The target is a probable chorismate pyruvate-lyase from Aquaspirillaceae.

Target sequence: MYAFPDWRAAPADDVPAALADWLGETGSLTERLVGLGRGFAVVVLAQHTAQAWPDECQALGLPANATVQLREVALTLDGVPYVFARSLCRQDSPVWTPVLARGSRSLGLTLFADSGMLRHPLQFITGQPAQLALLAQAQQACWPDLSGPLAARRSLFGAVNDALLVHEVFHPDLVTVSPP

Starting binder: MRKLSLEEFLELLKNPEVAREFKKAYDYMLSKGFRLKRLEVYERRDPRGIFVVMVFFVANDPDVEFITIVRLR

Computed backbone of the complex, before any changes:
């Protein structure tokens, strides 16, 4: 049904430079989005347990089909979604389950509030929503009329054996948003 | 980030930039049909500056949060 994603250390060569710059943001993505000066909001799309996808199990070091705590949100500017975020951790994580399960504030703010948080290197993928589950989910949730490829990144936060896996899928038009 | 008290936030509102950004975010929230349930305000200090982060939790939809950030220095 969906292909196993080939996560890479750098954005694909055919990703436009402006979008690659967004994908490579090593600071707070939330702060950068807020800095555009548009009405920024976080909209929770899903918050529940789910079975992790095969590549997510591999990234988190979990058995196949492991149950995880899942949170999906849209990051919106003036009511328009520009980033789909999917975050997950093992179901019984003492560090991350309270963050994901209880509807806490924006993960972007939480992750950058603690200066001791270990962030693992970003990985990137570009592809068609029909081929990759993450991109299909982003399209269905945020951009059902979008045709063409989507670009995404992911990273792990925290200890290898108890990490939070965070994905962000970017709408290609984010690069056209200018301050008002 | 350090969560600020109401008293600290009220003092920050004397800064015109903070007041302007608060009003802009609040008015936007109202224009979209939301009502404020709770405001959380934080101060963040890093090498690039000092920032105020305002998080608006809305009464009519627990799944929506409005956020704005203001640089103090």
């Amino acid at each position: 049904m969906y292909a196993f994603p080939d996560w890479r250390a750098a954005p694909a060569d055919d990703v436009p430079a402006a979008l690659a710059d967004w994908l490579g943001e090593t600071g707070s993505l939330t702060e950068r989005l807020v800095g555009l000066g548009r009405g920024f909001a976080v909209v929770v799309l899903a918050q529940h347990t789910a079975q992790a996808w095969p590549d997510e199990c591999q990234a988190l070091g979990l058995p196949a089909n492991a149950t995880v705590q899942l949170r999906e949100v849209a990051l919106t500017l003036d009511g328009v979604p520009y980033v789909f975020a999917r975050s997950l951790c093992r179901q019984d994580s003492p560090v991350w389950t309270p963050v994901l399960a209880r509807g806490s504030r924006s993960l972007g703010l939480t992750l950058f509030a603690d200066s001791g948080m270990l962030r693992h290197p970003l990985q990137f993928i570009t592809g068609q929503p029909a081929q990759l589950a993450l991109l299909a989910q982003a399209q269905q949730a945020c951009w059902p009329d979008l045709s063409g490829p989507l670009a995404a990144r992911r990273s792990l936060f925290g200890a290898v054996n108890d990490a939070l896996l965070v994905h962000e899928v970017f709408h290609p038009d984010l690069v056209t948003v200018s301050p008002p | 980030m350090r969560k600020l008290s109401l008293e600290e936030f009220l003092e920050l509102l004397k800064n015109p930039e903070v007041a302007r950004e608060f009003k802009k975010a609040y008015d936007y929230m109202l224009s979209k049909g939301f009502r404020l349930k709770r405001l959380e305000v934080y101060e963040r200090r890093d090498p690039r500056g000092i920032f105020v982060v305002m998080v608006f939790f809305v009464a009519n939809d627990p799944d929506v949060e409005f956020i704005t950030i203001v640089r103090l220095r």

Every structure and effect described here comes from computational prediction of the interface, not from measurement.

The first variant applies Y42L/D63E to the starting binder, the initial incumbent. Tyr42, on the binder's first strand, lies against and hydrogen-bonds to target Arg105, while loop residue Asp63 touches target Val44 and shares a backbone hydrogen bond with it. Predicted affinity falls sharply, and the binder has no reliable placement. Leucine may miss the aromatic contact with arginine, though either edit could be responsible.

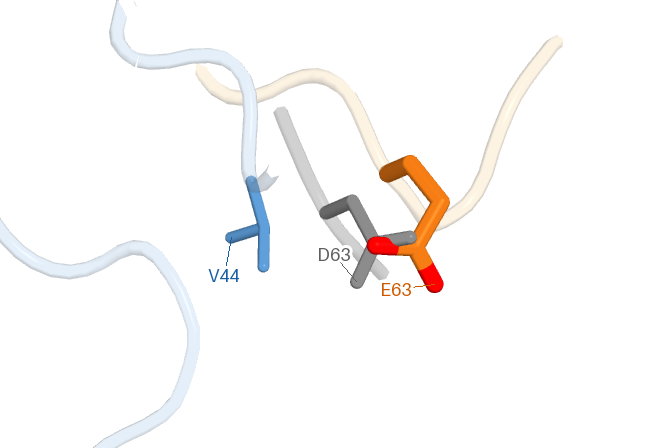
D63E beside target Val44, with the old side chain in gray, the new one in orange and the target in blue. The close-ups each come from a single predicted structure, whose polar contacts are dashed; the text follows the consensus of the predictions, so the two can differ.

Y42W/D63A changes the same neighbors of target Arg105 and Val44. Predicted affinity holds about level, and the incumbent stays. Trp42 rests on Arg105 without the hydrogen bond, and Ala63 keeps only the backbone bond to Val44. This suggests that an aromatic face can suffice at 42 and that the acid at 63 is dispensable.

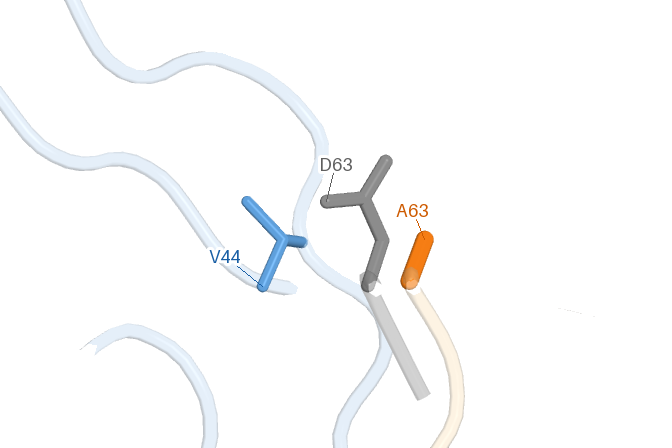
D63A beside target Val44.

I67V/T68F alters the third strand, where Ile67 pairs its backbone with target Phe40 and nestles against Phe40 and Leu109, and Thr68 grazes target Val34. The result is a steep fall in predicted affinity, with no dependable pose. Valine may underfill the hydrophobic patch, or phenylalanine may be too bulky next door.

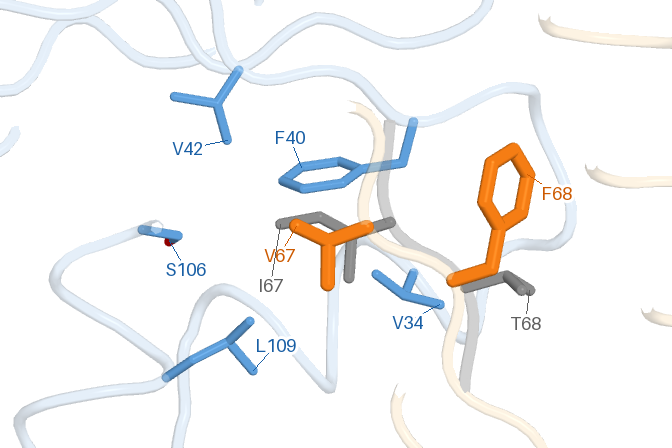
I67V/T68F with target Val34, Phe40 and Leu109.

E65M/F66M lies on the same strand. Glu65 pairs with the backbone of target Val42, touches Arg105 and hydrogen-bonds to the Ser106 backbone, while the binder's Phe66 covers target Ala41. Predicted affinity falls far below the incumbent's, and the docking becomes uncertain. Methionine probably cannot replace the polar contact, the flat ring, or both.

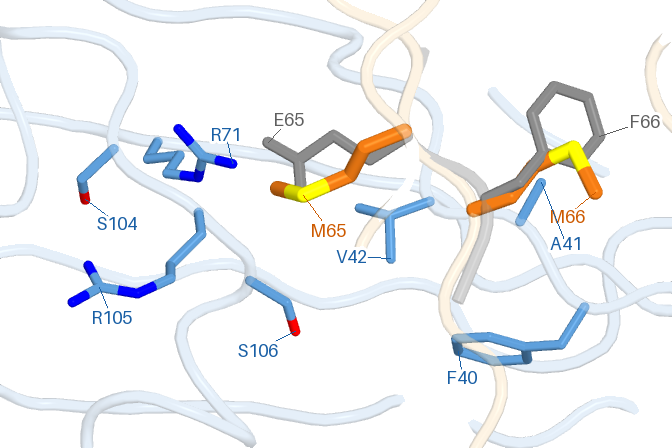
E65M/F66M with target Ala41, Val42, Arg105 and Ser106.

F66R/I67K puts positive charges where Phe66 meets target Ala41 and Ile67 meets target Phe40 and Leu109. Predicted affinity drops heavily, and no convincing complex forms. The cost of burying charges against nonpolar residues is a likely cause.

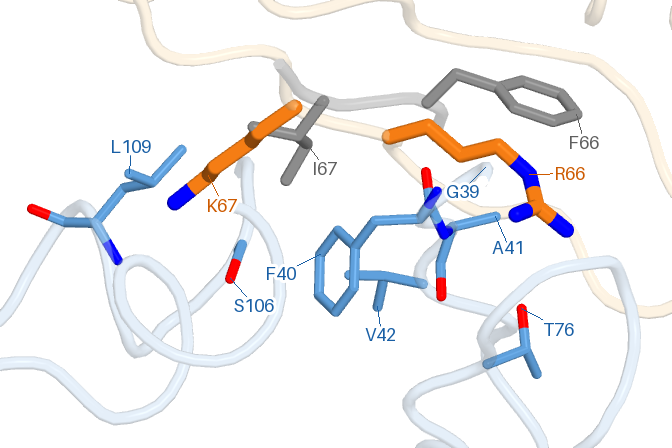
F66R/I67K with target Phe40, Ala41 and Leu109.

K24N/D63W replaces Lys24, which brushes target Gly37 from the second helix, and Asp63, the partner of target Val44. Predicted affinity falls, leaving the binder's position unresolved. Tryptophan may crowd the loop, but its effect cannot be separated from that of the helix edit.

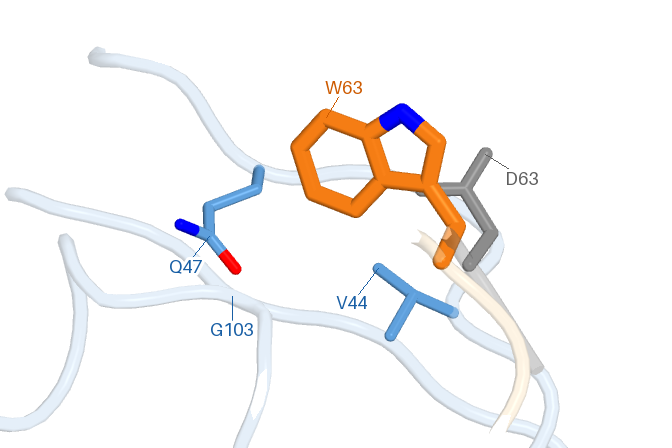
D63W with target Val44, Gln47 and Gly103.

In V55R/D63I, another edit opposite target Val44 joins one at Val55, a second-strand residue that just reaches target Leu109. A large fall in predicted affinity follows, without a trustworthy pose. Arginine may sit poorly near leucine, and branched isoleucine may strain the loop.

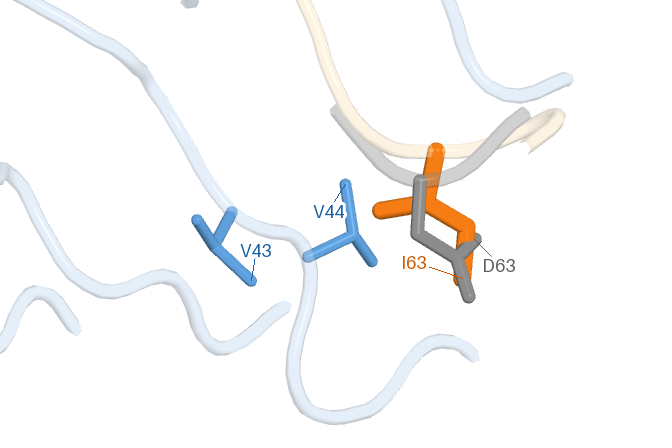
D63I with target Val43 and Val44.

E40K/V55L reverses the charge of Glu40, which skims target Arg105 from the first strand, and enlarges Val55 near target Leu109. Predicted affinity falls steeply, and the placement is unreliable. Repulsion between lysine and Arg105 is plausible, as is an awkward fit for the new leucine.

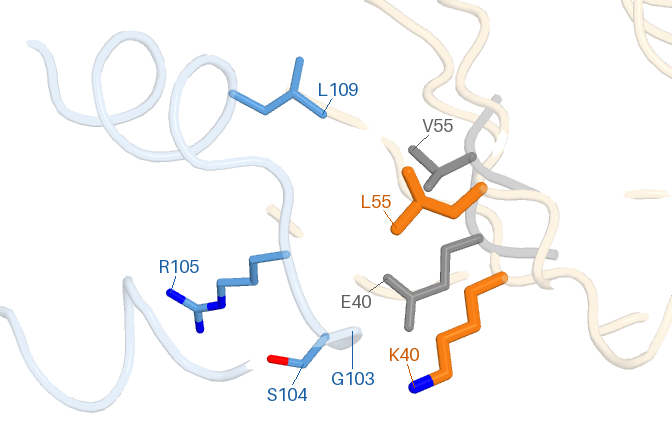
E40K/V55L with target Arg105 and Leu109.

E65L/F66E removes the acid that contacts target Val42, Arg105 and Ser106, and puts an acid in place of the ring on target Ala41. Predicted affinity ends up much lower, with no settled pose. The strand seems to need its original pattern, polar at 65 and nonpolar at 66.

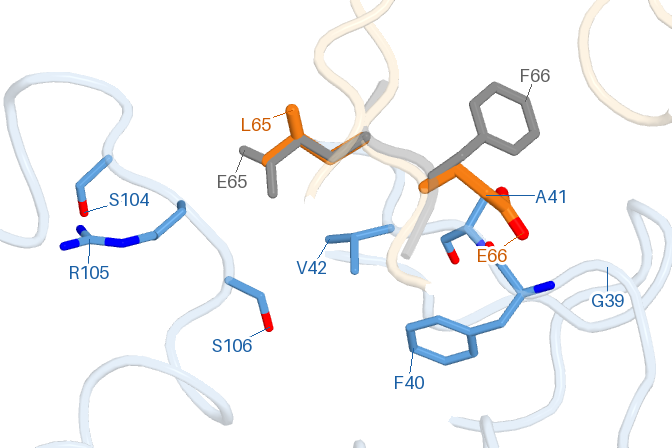
E65L/F66E with target Ala41, Val42, Arg105 and Ser106.

Y28H/E65F changes Tyr28, which leans on target Gly39 from the second helix, together with Glu65 beside target Val42, Arg105 and Ser106. Predicted affinity declines, so the starting binder is still the incumbent. The pose is too uncertain to read, but phenylalanine, like methionine and leucine, cannot supply glutamate's side-chain hydrogen bond, which may contribute.

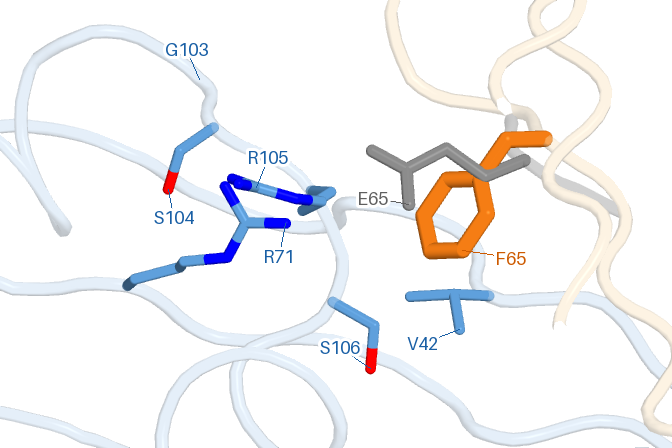
E65F with target Val42, Arg105 and Ser106.

F51R/V55M edits the second strand, where Phe51 has no lasting target contact and Val55 lightly touches target Leu109. Predicted affinity rises sharply, and this variant becomes the incumbent. Arg51 lies against target Glu31 and forms a salt bridge with it, while Met55 settles on target Arg105. The charge pair probably adds an anchor, and flexible, uncharged methionine may fit where branched leucine or positive arginine would not. Neither edit can be credited alone.

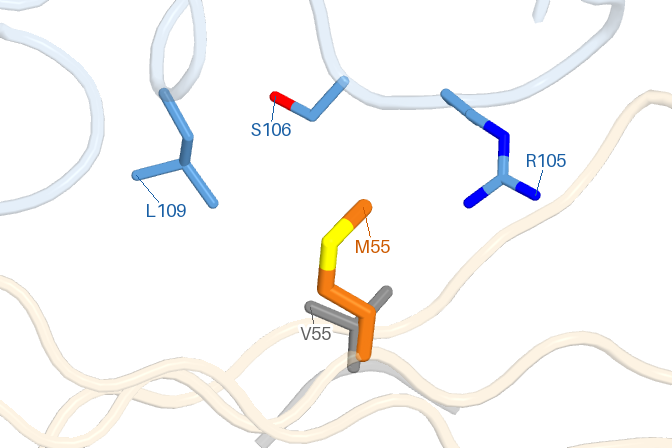
V55M with target Arg105, Ser106 and Leu109.

On that background, K23R/R38D changes Lys23, a second-helix residue with no steady target partner, and Arg38, which grazes target Arg105 from the first strand. Predicted affinity falls. Neither new residue holds a target contact, so the contacts leave this result unexplained.

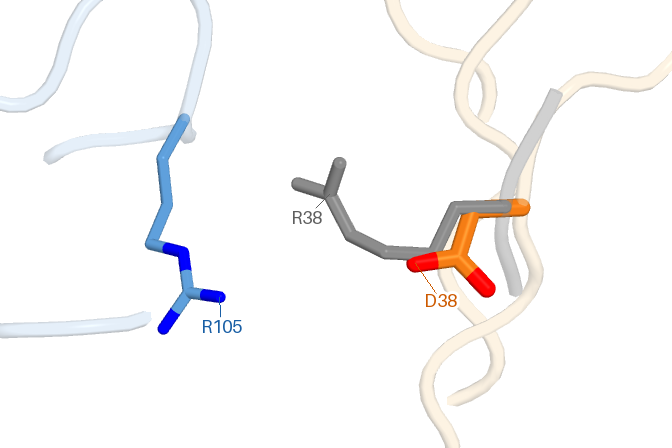
R38D with target Arg105.

M55H/I69Y replaces Met55, on target Arg105, and the third strand's Ile69, on target Glu31 and Val34. Predicted affinity drops below the incumbent's. His55 still meets Arg105, and Tyr69 adds target Thr30 to its partners. The binder's Glu40 and Tyr42 also gain contact with target Arg105 and Leu109, respectively. More contact need not mean a better fit: the polar rings may be harder to bury than the side chains they replace.

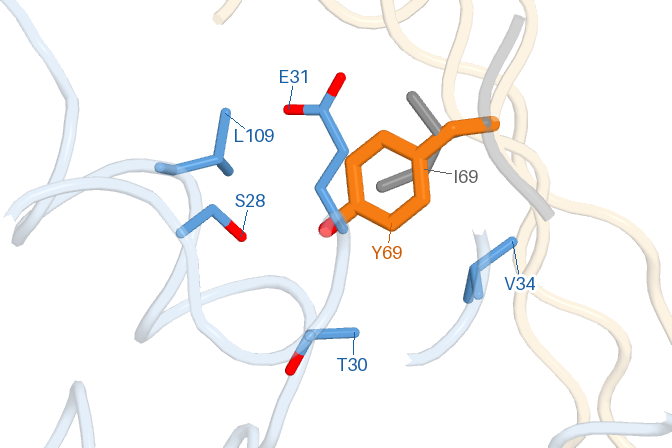
I69Y with target Thr30, Glu31 and Val34.

R38W/T68F introduces aromatic rings where Arg38 and Thr68 make glancing contact with target Arg105 and Val34, respectively. The fall in predicted affinity is large. Trp38 finds no steady partner and Phe68 only brushes Val34, but the binder shifts, and its Arg51 loses both packing and salt bridge with target Glu31. Added bulk may thus disrupt an anchor elsewhere.

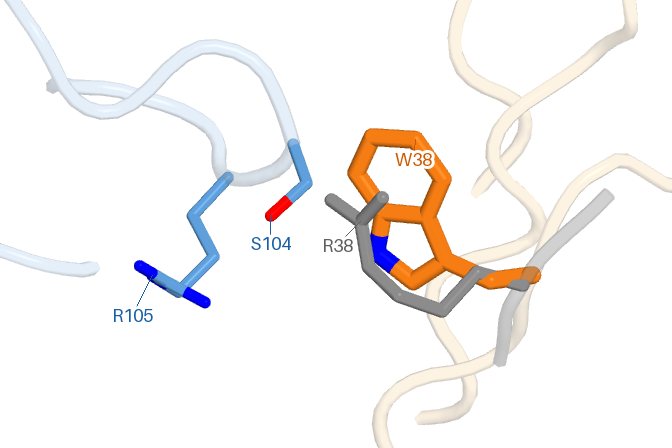
R38W with target Ser104 and Arg105.

K32M/D63N removes the charges of Lys32, on the second helix without a stable target contact, and Asp63, against target Val44. Predicted affinity rises, and both edits pass into the incumbent. Met32 just reaches target Gly79, while Asn63 keeps the backbone bond and packing with Val44. Asparagine may preserve the loop's shape at a lower cost of shedding water, though the contacts change too little to settle the cause.

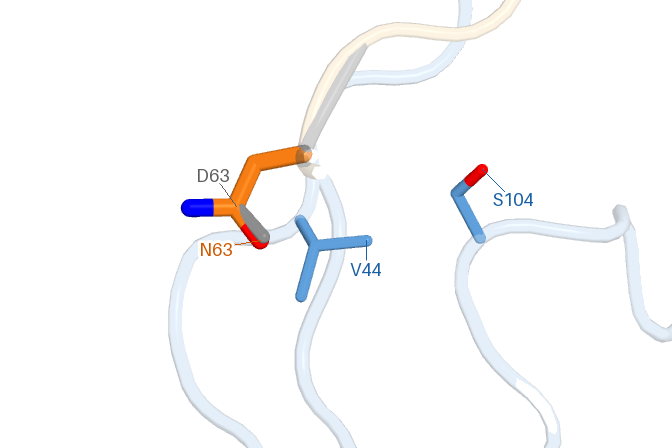
D63N with target Val44 and Ser104.

Y28F/R38E alters Tyr28, which now rests on target Gly39 and Asp78 and hydrogen-bonds to the Gly79 backbone, and the binder's Arg38, now without a steady target contact. With this pair predicted affinity rises, making it the new incumbent. Phe28 stays on Gly39 and Asp78, suggesting that the ring matters more than the hydroxyl. Glu38 has no lasting partner, and charge alone is a doubtful explanation, since the Asp38 variant lost ground.

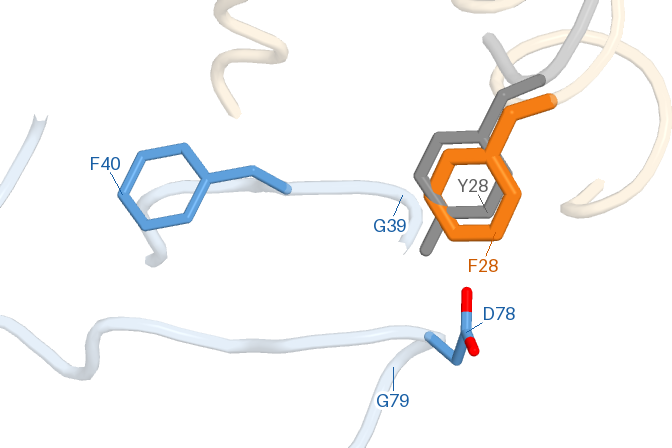
Y28F with target Gly39, Asp78 and Gly79.

The best design overall carries Y28F/K32M/R38E/F51R/V55M/D63N, with a confidently modelled interface and predicted affinity far above that of the start.

Final sequence: MRKLSLEEFLELLKNPEVAREFKKAYDFMLSMGFRLKELEVYERRDPRGIRVVMMFFVANDPNVEFITIVRLR

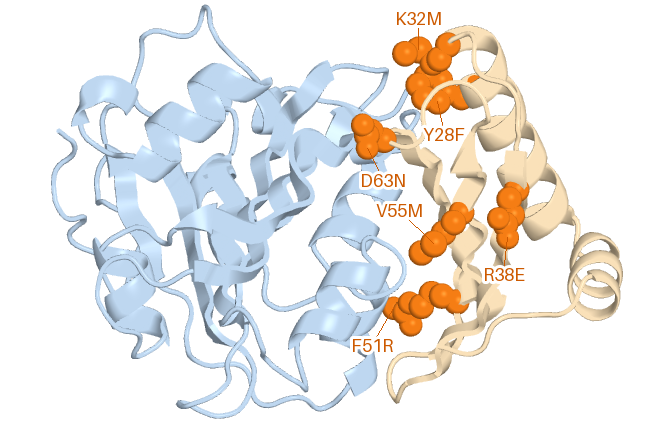
The final complex, with the target in pale blue, the binder in pale orange and side chains that differ from the start as orange spheres.

For this target, the predictions favor a binder whose residues 63, 65 and 67 pair backbones with target Val44, Val42 and Phe40. Along that edge they favor a compact residue such as asparagine at 63, glutamate at 65 (bonded to target Ser104 in the final complex), phenylalanine at 66 over target Ala41, and isoleucines at 67 and 69 against target Phe40 and Val34. Target Arg105 is best met by a salt bridge from Glu40 and packing from Met55 and Phe57, target Glu31 by salt bridges from Arg44 and Arg51, and target Gly39 and Asp78 by the ring of Phe28.

The predictions disfavor variants with charge at 66 or 67, nonpolar residues at 65, lysine at 40, larger side chains at 63 or 68, or polar rings at 55 and 69. Because all the edits come in pairs, each single-position preference remains an inference.